Fitting a nanobody to a charged site on polynucleotide kinase

The site on polynucleotide kinase posed an awkward chemical problem. It was built largely from loops, with aspartates and a glutamate lying among arginines, a lysine and a few hydrophobic side chains. A binder had to displace water from both kinds of charge and offer something in return.

The target sequence was: MSLPDIVLCDIDGTLAHMTTRQRFGKLAPYAWKFVGEDELDLTVYGLLCDLRTPVVLMSGRDDVCRPETEAWLTKNGVEYEFLLMRPAGDTRKDSVIKRELYEQHVKGKYNVRLVLDDRNQVVDMWRNELGLRCLQVAEGDF

The starting nanobody was: QVQLVESGGGLVQVGGSLRLSCVVSGSTFSISDVGWYRQAPGKRREMVADIEYYGYIHYAGSVKGRFTISRDNAKKTSYLQMNNVKPEDTGVYYCRLDGHRSYWGQGTQVTVSS

Modelled complex:
Amino acid sequence: MSLPDIVLCDIDGTLAHMTTRQRFGKLAPYAWKFVGEDELDLTVYGLLCDLRTPVVLMSGRDDVCRPETEAWLTKNGVEYEFLLMRPAGDTRKDSVIKRELYEQHVKGKYNVRLVLDDRNQVVDMWRNELGLRCLQVAEGDF
Amino acid sequence: QVQLVESGGGLVQVGGSLRLSCVVSGSTFSISDVGWYRQAPGKRREMVADIEYYGYIHYAGSVKGRFTISRDNAKKTSYLQMNNVKPEDTGVYYCRLDGHRSYWGQGTQVTVSS
Repeated sequence: MSLPDIVLCDIDGTLAHMTTRQRFGKLAPYAWKFVGEDELDLTVYGLLCDLRTPVVLMSGRDDVCRPETEAWLTKNGVEYEFLLMRPAGDTRKDSVIKRELYEQHVKGKYNVRLVLDDRNQVVDMWRNELGLRCLQVAEGDF
Repeated sequence: QVQLVESGGGLVQVGGSLRLSCVVSGSTFSISDVGWYRQAPGKRREMVADIEYYGYIHYAGSVKGRFTISRDNAKKTSYLQMNNVKPEDTGVYYCRLDGHRSYWGQGTQVTVSS
């Protein structure tokens, strides 16, 4: 039996837009409490719905904001199998975190149909380090 | 489109201090990673300091405790404060902005003299 298909989808800058939040360094732990104010990207949301493939969310957000993130997903009607997040307090680069989450929870368990992500450093990791098909989402494009 | 202009480079004595600035024109600064890289003659360009857009800061081991990176989103400016400089800090320092694409400044020379 072949592995079940999934789509991997990033949150910040892909499914969610952070234009109403302060996100820069000095406010990162503080800013996590406000993720519920994000705006859903209706284009990415529509694509996820049309792919008709189970979705696994893969986020560089600190796990301390998992409740707020899950509440936001529920509020916006986003369906997903599970949500993988940066371990609480882990400050390593986003690409390192997402590679490890992939290796721990996805590799060998699922067939990744495609990845949706927005940031160049992470897209490069998906494509060139892991050999996955990644569609890069344009900044602010709707 | 996006332009990065470094300033503040020059000659500095061993043990001295220098502050580099990078002014960014364009609309992507606040949601981008900002960084400083350097290249000494005959060596690869190396990361010196980086602030990810979530706010996580990373330093090369050789500069940790001596250099401080910061950003001012209102001014679209990245800073590298270089304290207690050493001869091995000599090189061309490049500002980087990374998001959907990578942008580099043209570089500013820092020369540490004894």

Every structure and every verdict on binding here came from computation, with no experimental measurement behind it. Residues are numbered sequentially along each chain, not by an antibody scheme. At each step, a script made one or two substitutions in the best design so far, within the binding loops CDR1, CDR2 and CDR3.

Step 1. The binder received glycine in place of Asp50, which formed a salt bridge from CDR2 to target Lys93, and arginine in place of Gly99, whose CDR3 backbone hydrogen-bonded to that of target Asn120. The result was likely a far poorer binder than the start, and it was dropped. No reliable binding pose emerged. Either the lost charge pair or crowding by arginine could have been responsible.

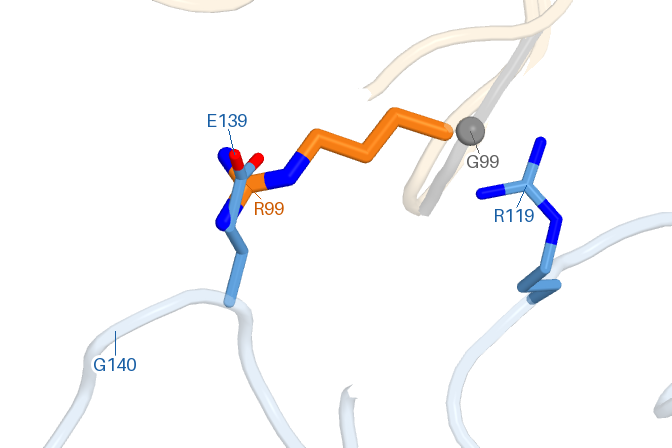
Arginine (orange) in place of Gly99 (gray), overlaid on the earlier pose, with target Arg119, Glu139 and Gly140 in blue. These views use one predicted model apiece and draw its polar contacts as dashes; a bond that most other predictions lack is treated as absent in the text.

Step 2. Next came histidine in place of Tyr53, which rested against target Met18 and Arg119, and tyrosine in place of Ser102, which only grazed target Asn120. Once these were introduced, predicted binding became far weaker, and both were discarded. The model could not settle on a complex, leaving the CDR2 and CDR3 changes equally suspect.

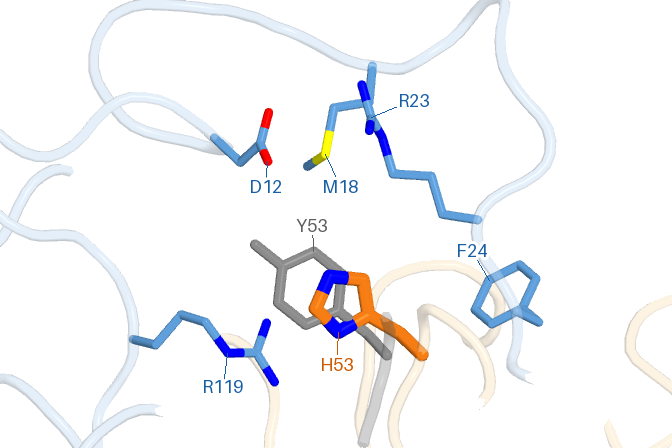
Histidine in place of Tyr53, overlaid on the earlier pose near target Met18 and Arg119.

Step 3. This step put asparagine in place of Ser30, a CDR1 residue with no steady partner, and phenylalanine in place of His100 in CDR3. The histidine touched target Asp118, Ala138 and Glu139 and hydrogen-bonded to the backbone of Val137 and Glu139. In silico, the pair lowered affinity and was not kept. Asn30 found no partner, while Phe100 lay against target Gln136, Val137 and Ala138. A phenyl ring cannot replace histidine's hydrogen bonds, a loss that may have outweighed new links from binder Glu52 to target Arg86 and binder Asp98 to target Asn120.

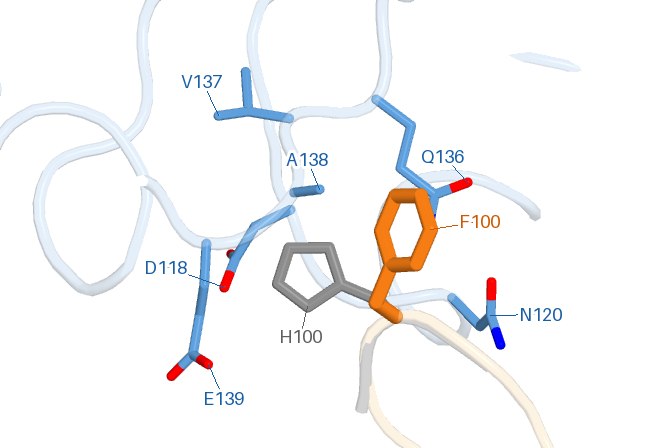
Phenylalanine in place of His100, beside target Gln136, Val137, Ala138 and Glu139.

Step 4. Serine went in place of Tyr54, and proline in place of Gly99. The CDR2 tyrosine hydrogen-bonded to target Asp12 and packed against Asp12, Trp32 and Gly60, while the glycine held the backbone of target Asn120. The prediction was a much worse binder, so neither stayed. There was no dependable pose. Serine lacks tyrosine's reach, and proline restricts the backbone and removes its amide hydrogen, so either might have done the damage.

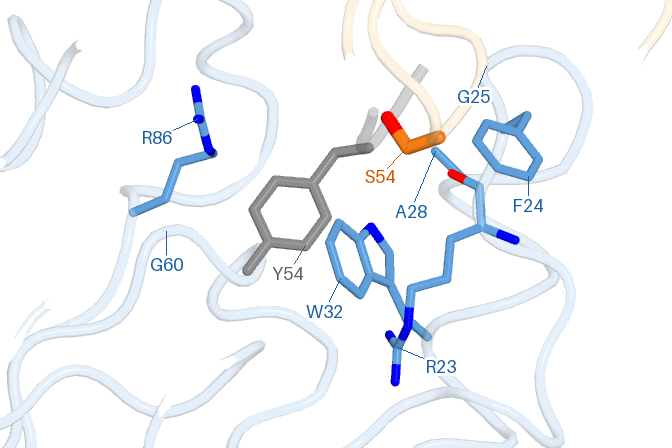
Serine in place of Tyr54, overlaid on the earlier pose near target Trp32 and Gly60.

Step 5. The binder took glycine in place of Ile31, which leaned on target Glu139, and asparagine in place of Tyr54, the partner of target Asp12, Trp32 and Gly60. This was likely a far poorer binder than the best design so far and was set aside. It could not be placed with confidence, perhaps because packing surface had been removed from CDR1 and CDR2 at once.

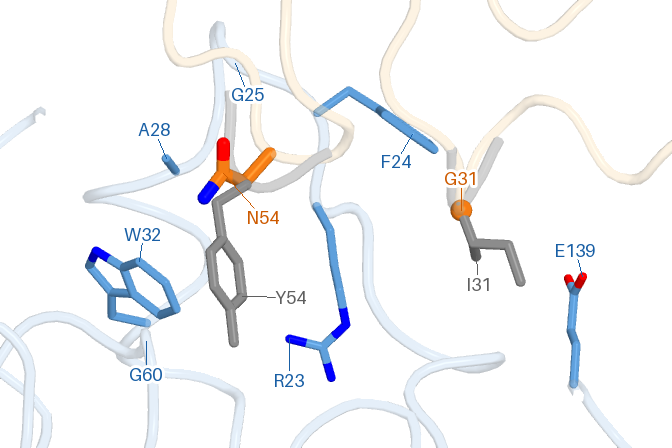
Asparagine in place of Tyr54 and glycine in place of Ile31, overlaid on the earlier pose near target Trp32, Gly60 and Glu139.

Step 6. A single substitution put aspartate in place of Gly55, a CDR2 residue without a steady target contact. With it, modelled binding became far weaker, and glycine stayed. No convincing complex formed, and lost contacts could not explain why. The loop may have needed glycine's backbone freedom, or may not have tolerated a charge there.

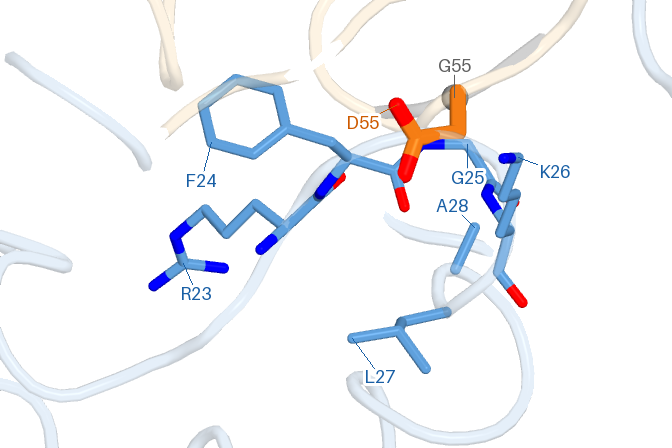
Aspartate in place of Gly55, overlaid on the earlier pose near target residues Arg23 through Ala28.

Step 7. One position along, asparagine went in place of Tyr56, whose ring lay against target Arg86 and Thr91. Computed affinity fell sharply, and the substitution was rejected. The pose became uncertain. An aromatic ring offers arginine a broad, flat face, which a small amide probably could not supply.

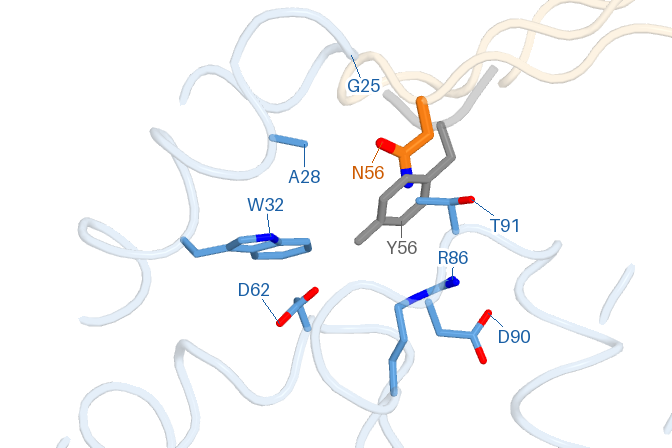
Asparagine in place of Tyr56, overlaid on the earlier pose near target Arg86 and Thr91.

Step 8. The binder received isoleucine in place of Tyr53, the CDR2 residue touching target Met18 and Arg119. The prediction was a better binder, and it became the best design so far. Ile53 kept only the Arg119 contact. Elsewhere, binder Ser30 met target Gln22, binder Glu52 formed a salt bridge with target Arg86, and binder Asp98 hydrogen-bonded to target Asn120, although binder His100 left target Asp118. The smaller side chain may have let the loops settle more favorably. The two new polar links were probably not the whole reason, since step 3 had produced them too.

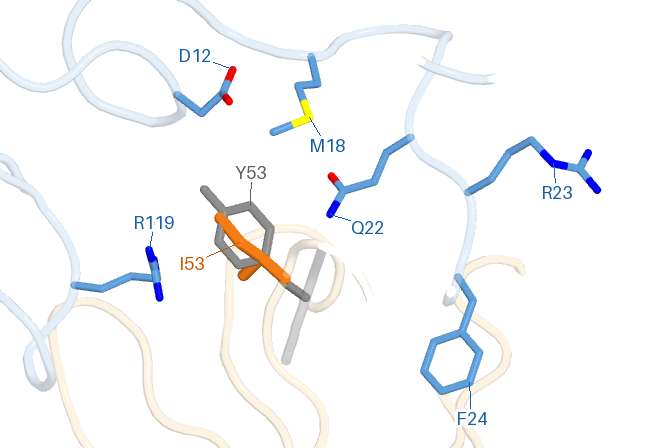
Isoleucine in place of Tyr53, with target Met18, Gln22 and Arg119.

Step 9. With Ile53 carried forward, serine went in place of Tyr54, which now touched target Arg61 as well as Asp12, Trp32 and Gly60. This was likely a far poorer binder and was dropped. No trustworthy pose remained. Here the serine stood alone, suggesting that a hydroxyl was of little use without the ring that filled the space and carried it to Asp12.

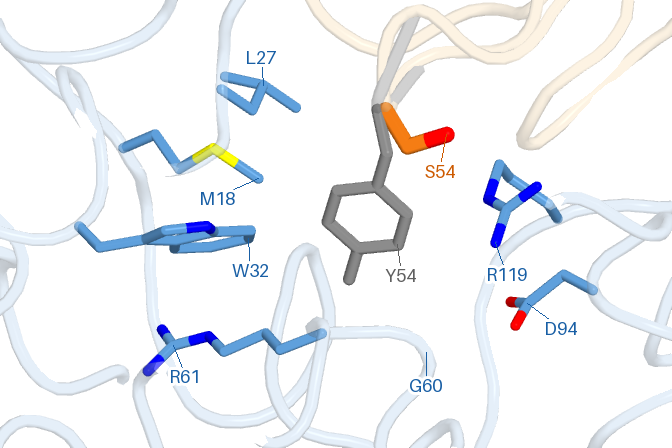
Serine in place of Tyr54, overlaid on the earlier pose near target Trp32, Gly60 and Arg61.

Step 10. This step put tyrosine in place of Ile53, which contacted target Arg119, and asparagine in place of Tyr54, which contacted target Asp12, Trp32, Gly60 and Arg61. Once both were introduced, the binder was expected to hold far more weakly, and neither was kept. The model found no secure placement. This sequence differed from the start only by Asn54, which pointed again to the missing ring at that position.

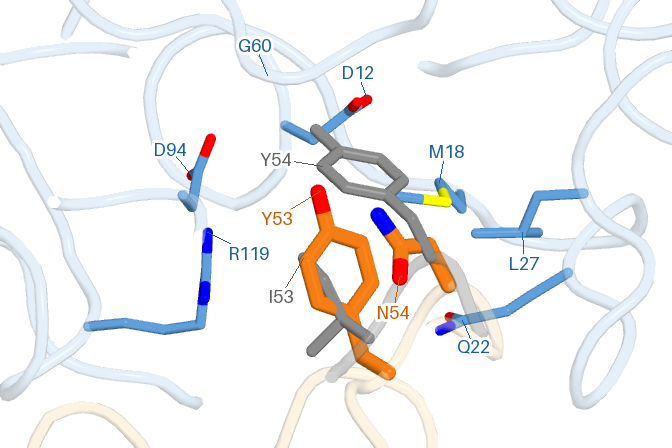
Asparagine in place of Tyr54 and tyrosine in place of Ile53, overlaid on the earlier pose near target Asp12, Met18 and Arg119.

Step 11. Serine went in place of Asp50, the salt-bridge partner of target Lys93. In silico, affinity was about unchanged, and the design with aspartate remained the best so far. Ser50 only brushed Lys93, and the links from binder Glu52 to target Arg86 and, through packing, from binder His100 to target Glu139 disappeared. The rest of this interface apparently could absorb those losses.

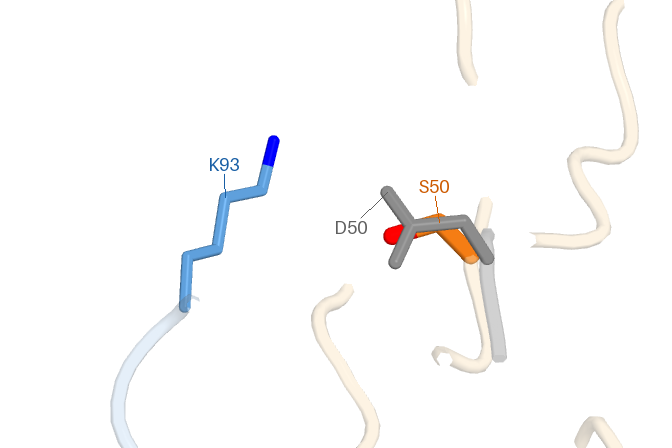
Serine in place of Asp50, with target Lys93.

Step 12. The binder took isoleucine in place of Thr28, which sat against target Glu139, and threonine in place of Gly99, whose backbone hydrogen-bonded to target Asn120. The forecast was a much worse binder, and both were discarded. No clear pose survived. A branched side chain at position 99 might have distorted the CDR3 backbone, though the CDR1 change could not be excluded.

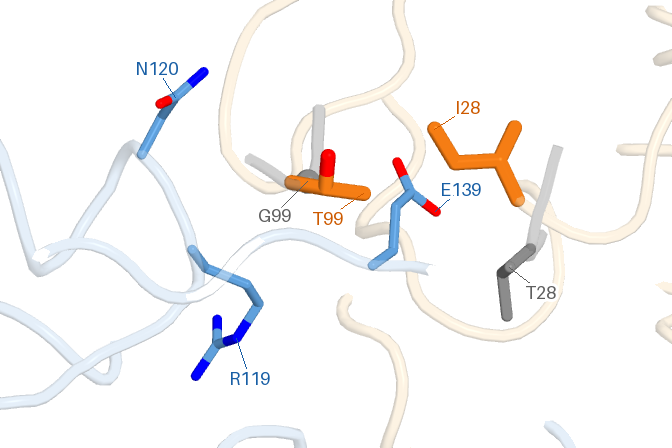
Threonine in place of Gly99 and isoleucine in place of Thr28, overlaid on the earlier pose near target Asn120 and Glu139.

Step 13. In CDR1, tyrosine went in place of Thr28, the neighbor of target Glu139, and tryptophan in place of Asp33, which formed a salt bridge with target Arg119 and a hydrogen bond with Gln121. The variant was likely a far poorer binder and went no further. Its placement was unresolved. Trading a small, paired charge for a bulky ring was a plausible cause, but was not tested alone.

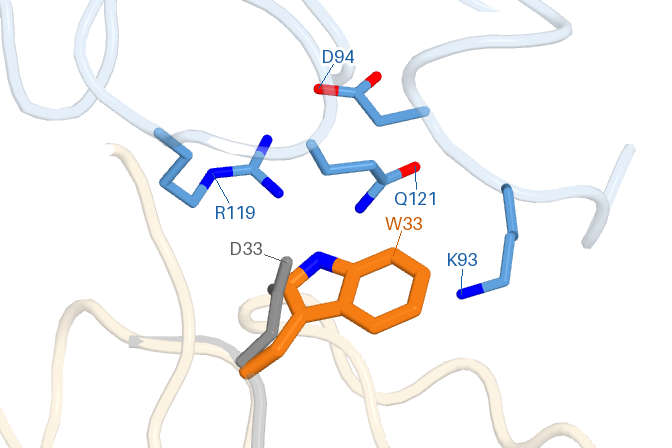
Tryptophan in place of Asp33, overlaid on the earlier pose near target Arg119 and Gln121.

Step 14. Also in CDR1, tyrosine went in place of Ser30, by now hydrogen-bonded to target Gln22, and threonine in place of Ile31, which leaned on target Glu139. With these introduced, predicted binding became tighter, and both were carried forward. Tyr30 lay against target Met18, while Thr31 only skimmed Met18, Arg119 and Glu139. The salt bridge from binder Glu52 to target Arg86 was lost. Aromatic rings pair well with methionine, so Tyr30 may have recovered packing given up in step 8, although the gain belonged to the pair.

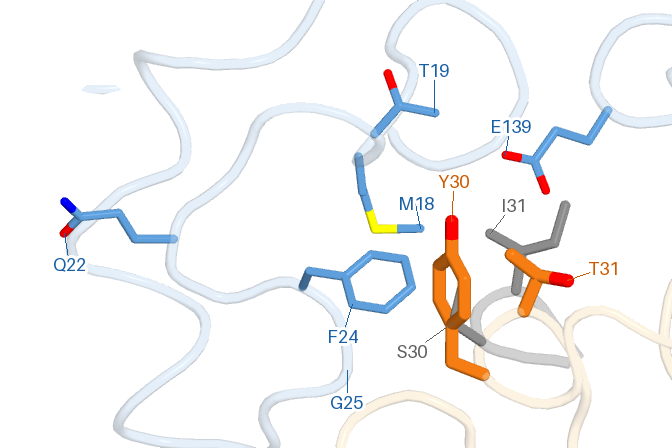
Tyrosine in place of Ser30 and threonine in place of Ile31, with target Met18, Gln22 and Glu139.

Step 15. Next came methionine in place of Asp50, paired with target Lys93, and lysine in place of Asp98, hydrogen-bonded to target Asn120. Computed affinity dropped steeply, and both aspartates stayed. The complex could not be modelled reliably. Removing two negative charges and adding a positive one may have been a poor match for a surface bearing Lys93 and Arg119.

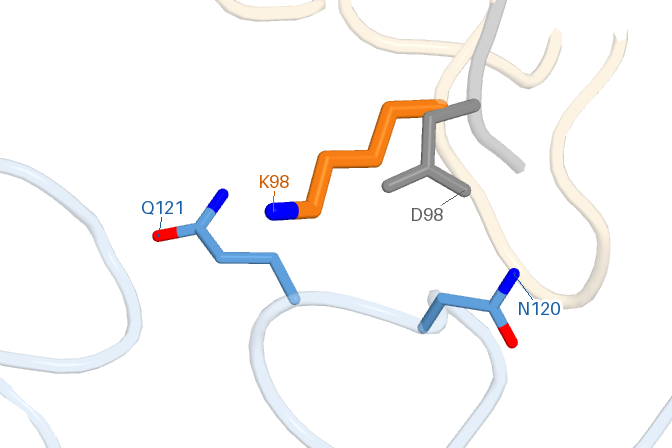
Lysine in place of Asp98, overlaid on the earlier pose near target Asn120 and Gln121.

Step 16. The binder received histidine in place of Thr31, which lightly touched target Met18, Arg119 and Glu139, and tyrosine in place of Asp33, the partner of target Arg119 and Gln121. The prediction was a far worse binder, which was set aside. It had no credible pose. As in step 13, the lost salt bridge was a likely cause, with a second substitution clouding the inference.

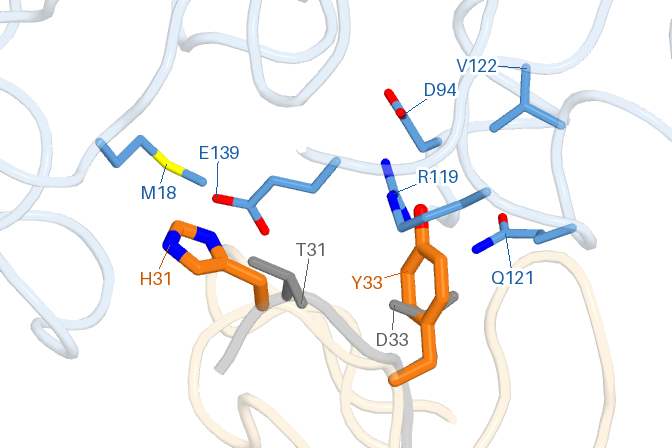
Histidine in place of Thr31 and tyrosine in place of Asp33, overlaid on the earlier pose near target Arg119, Gln121 and Glu139.

Step 17. Serine went in place of Asp50, still paired with target Lys93, this time in the binder carrying Tyr30 and Thr31. It was likely a poorer binder than the best design so far and was not kept. Ser50 made no steady target contact. The same substitution had been neutral in step 11, so the altered CDR1 may have increased reliance on this salt bridge, though the contacts did not show how.

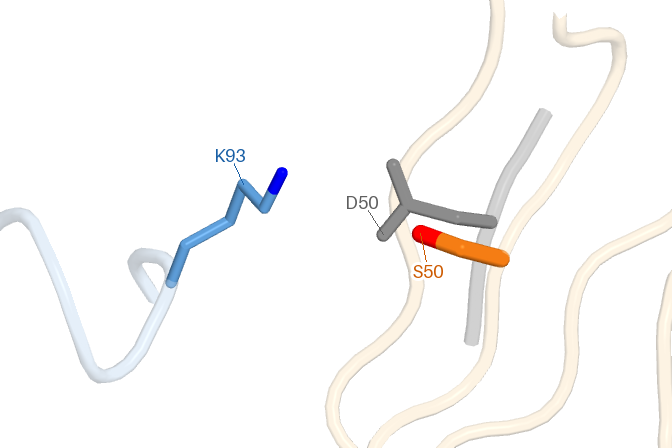
Serine in place of Asp50, with target Lys93.

The best design overall came from step 14, with tyrosine in place of Ser30, threonine in place of Ile31 and isoleucine in place of Tyr53. It was predicted to bind far better than the start, through a confidently modelled interface.

Its sequence was: QVQLVESGGGLVQVGGSLRLSCVVSGSTFYTSDVGWYRQAPGKRREMVADIEIYGYIHYAGSVKGRFTISRDNAKKTSYLQMNNVKPEDTGVYYCRLDGHRSYWGQGTQVTVSS

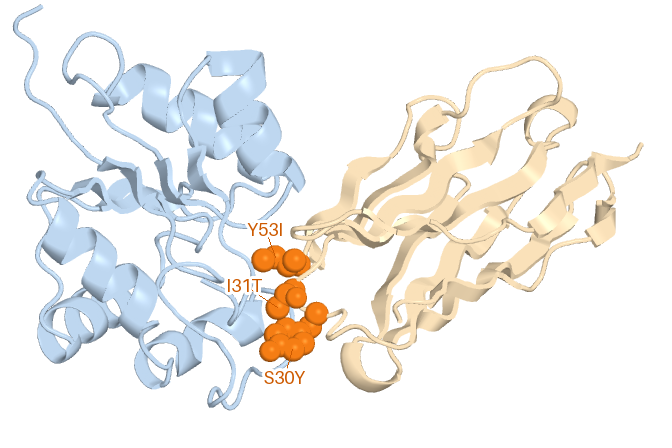
The whole final complex, with the target pale blue, the binder pale orange and the side chains that differ from the start as orange spheres.

The predictions favored a binder that met the target's positive charges with short acidic side chains: Asp33 against target Arg119, and Asp50, whose value depended on context, against target Lys93. They favored aromatic rings in CDR2, with Tyr54 reaching target Asp12 and Trp32 and Tyr56 covering target Arg86. At binder position 53 they preferred compact isoleucine to tyrosine, and in CDR1 they preferred Tyr30, lying on target Met18, together with Thr31. In CDR3, Asp98 and the Gly99 backbone held target Asn120, while His100 lay along target Gln136 and Ala138.

The clearest things to avoid were small polar replacements for the binder's Tyr54 or Tyr56, and aspartate in place of Gly55. The predictions also went against bulky rings at position 33 and every replacement tried for Gly99, although those substitutions always came paired with another.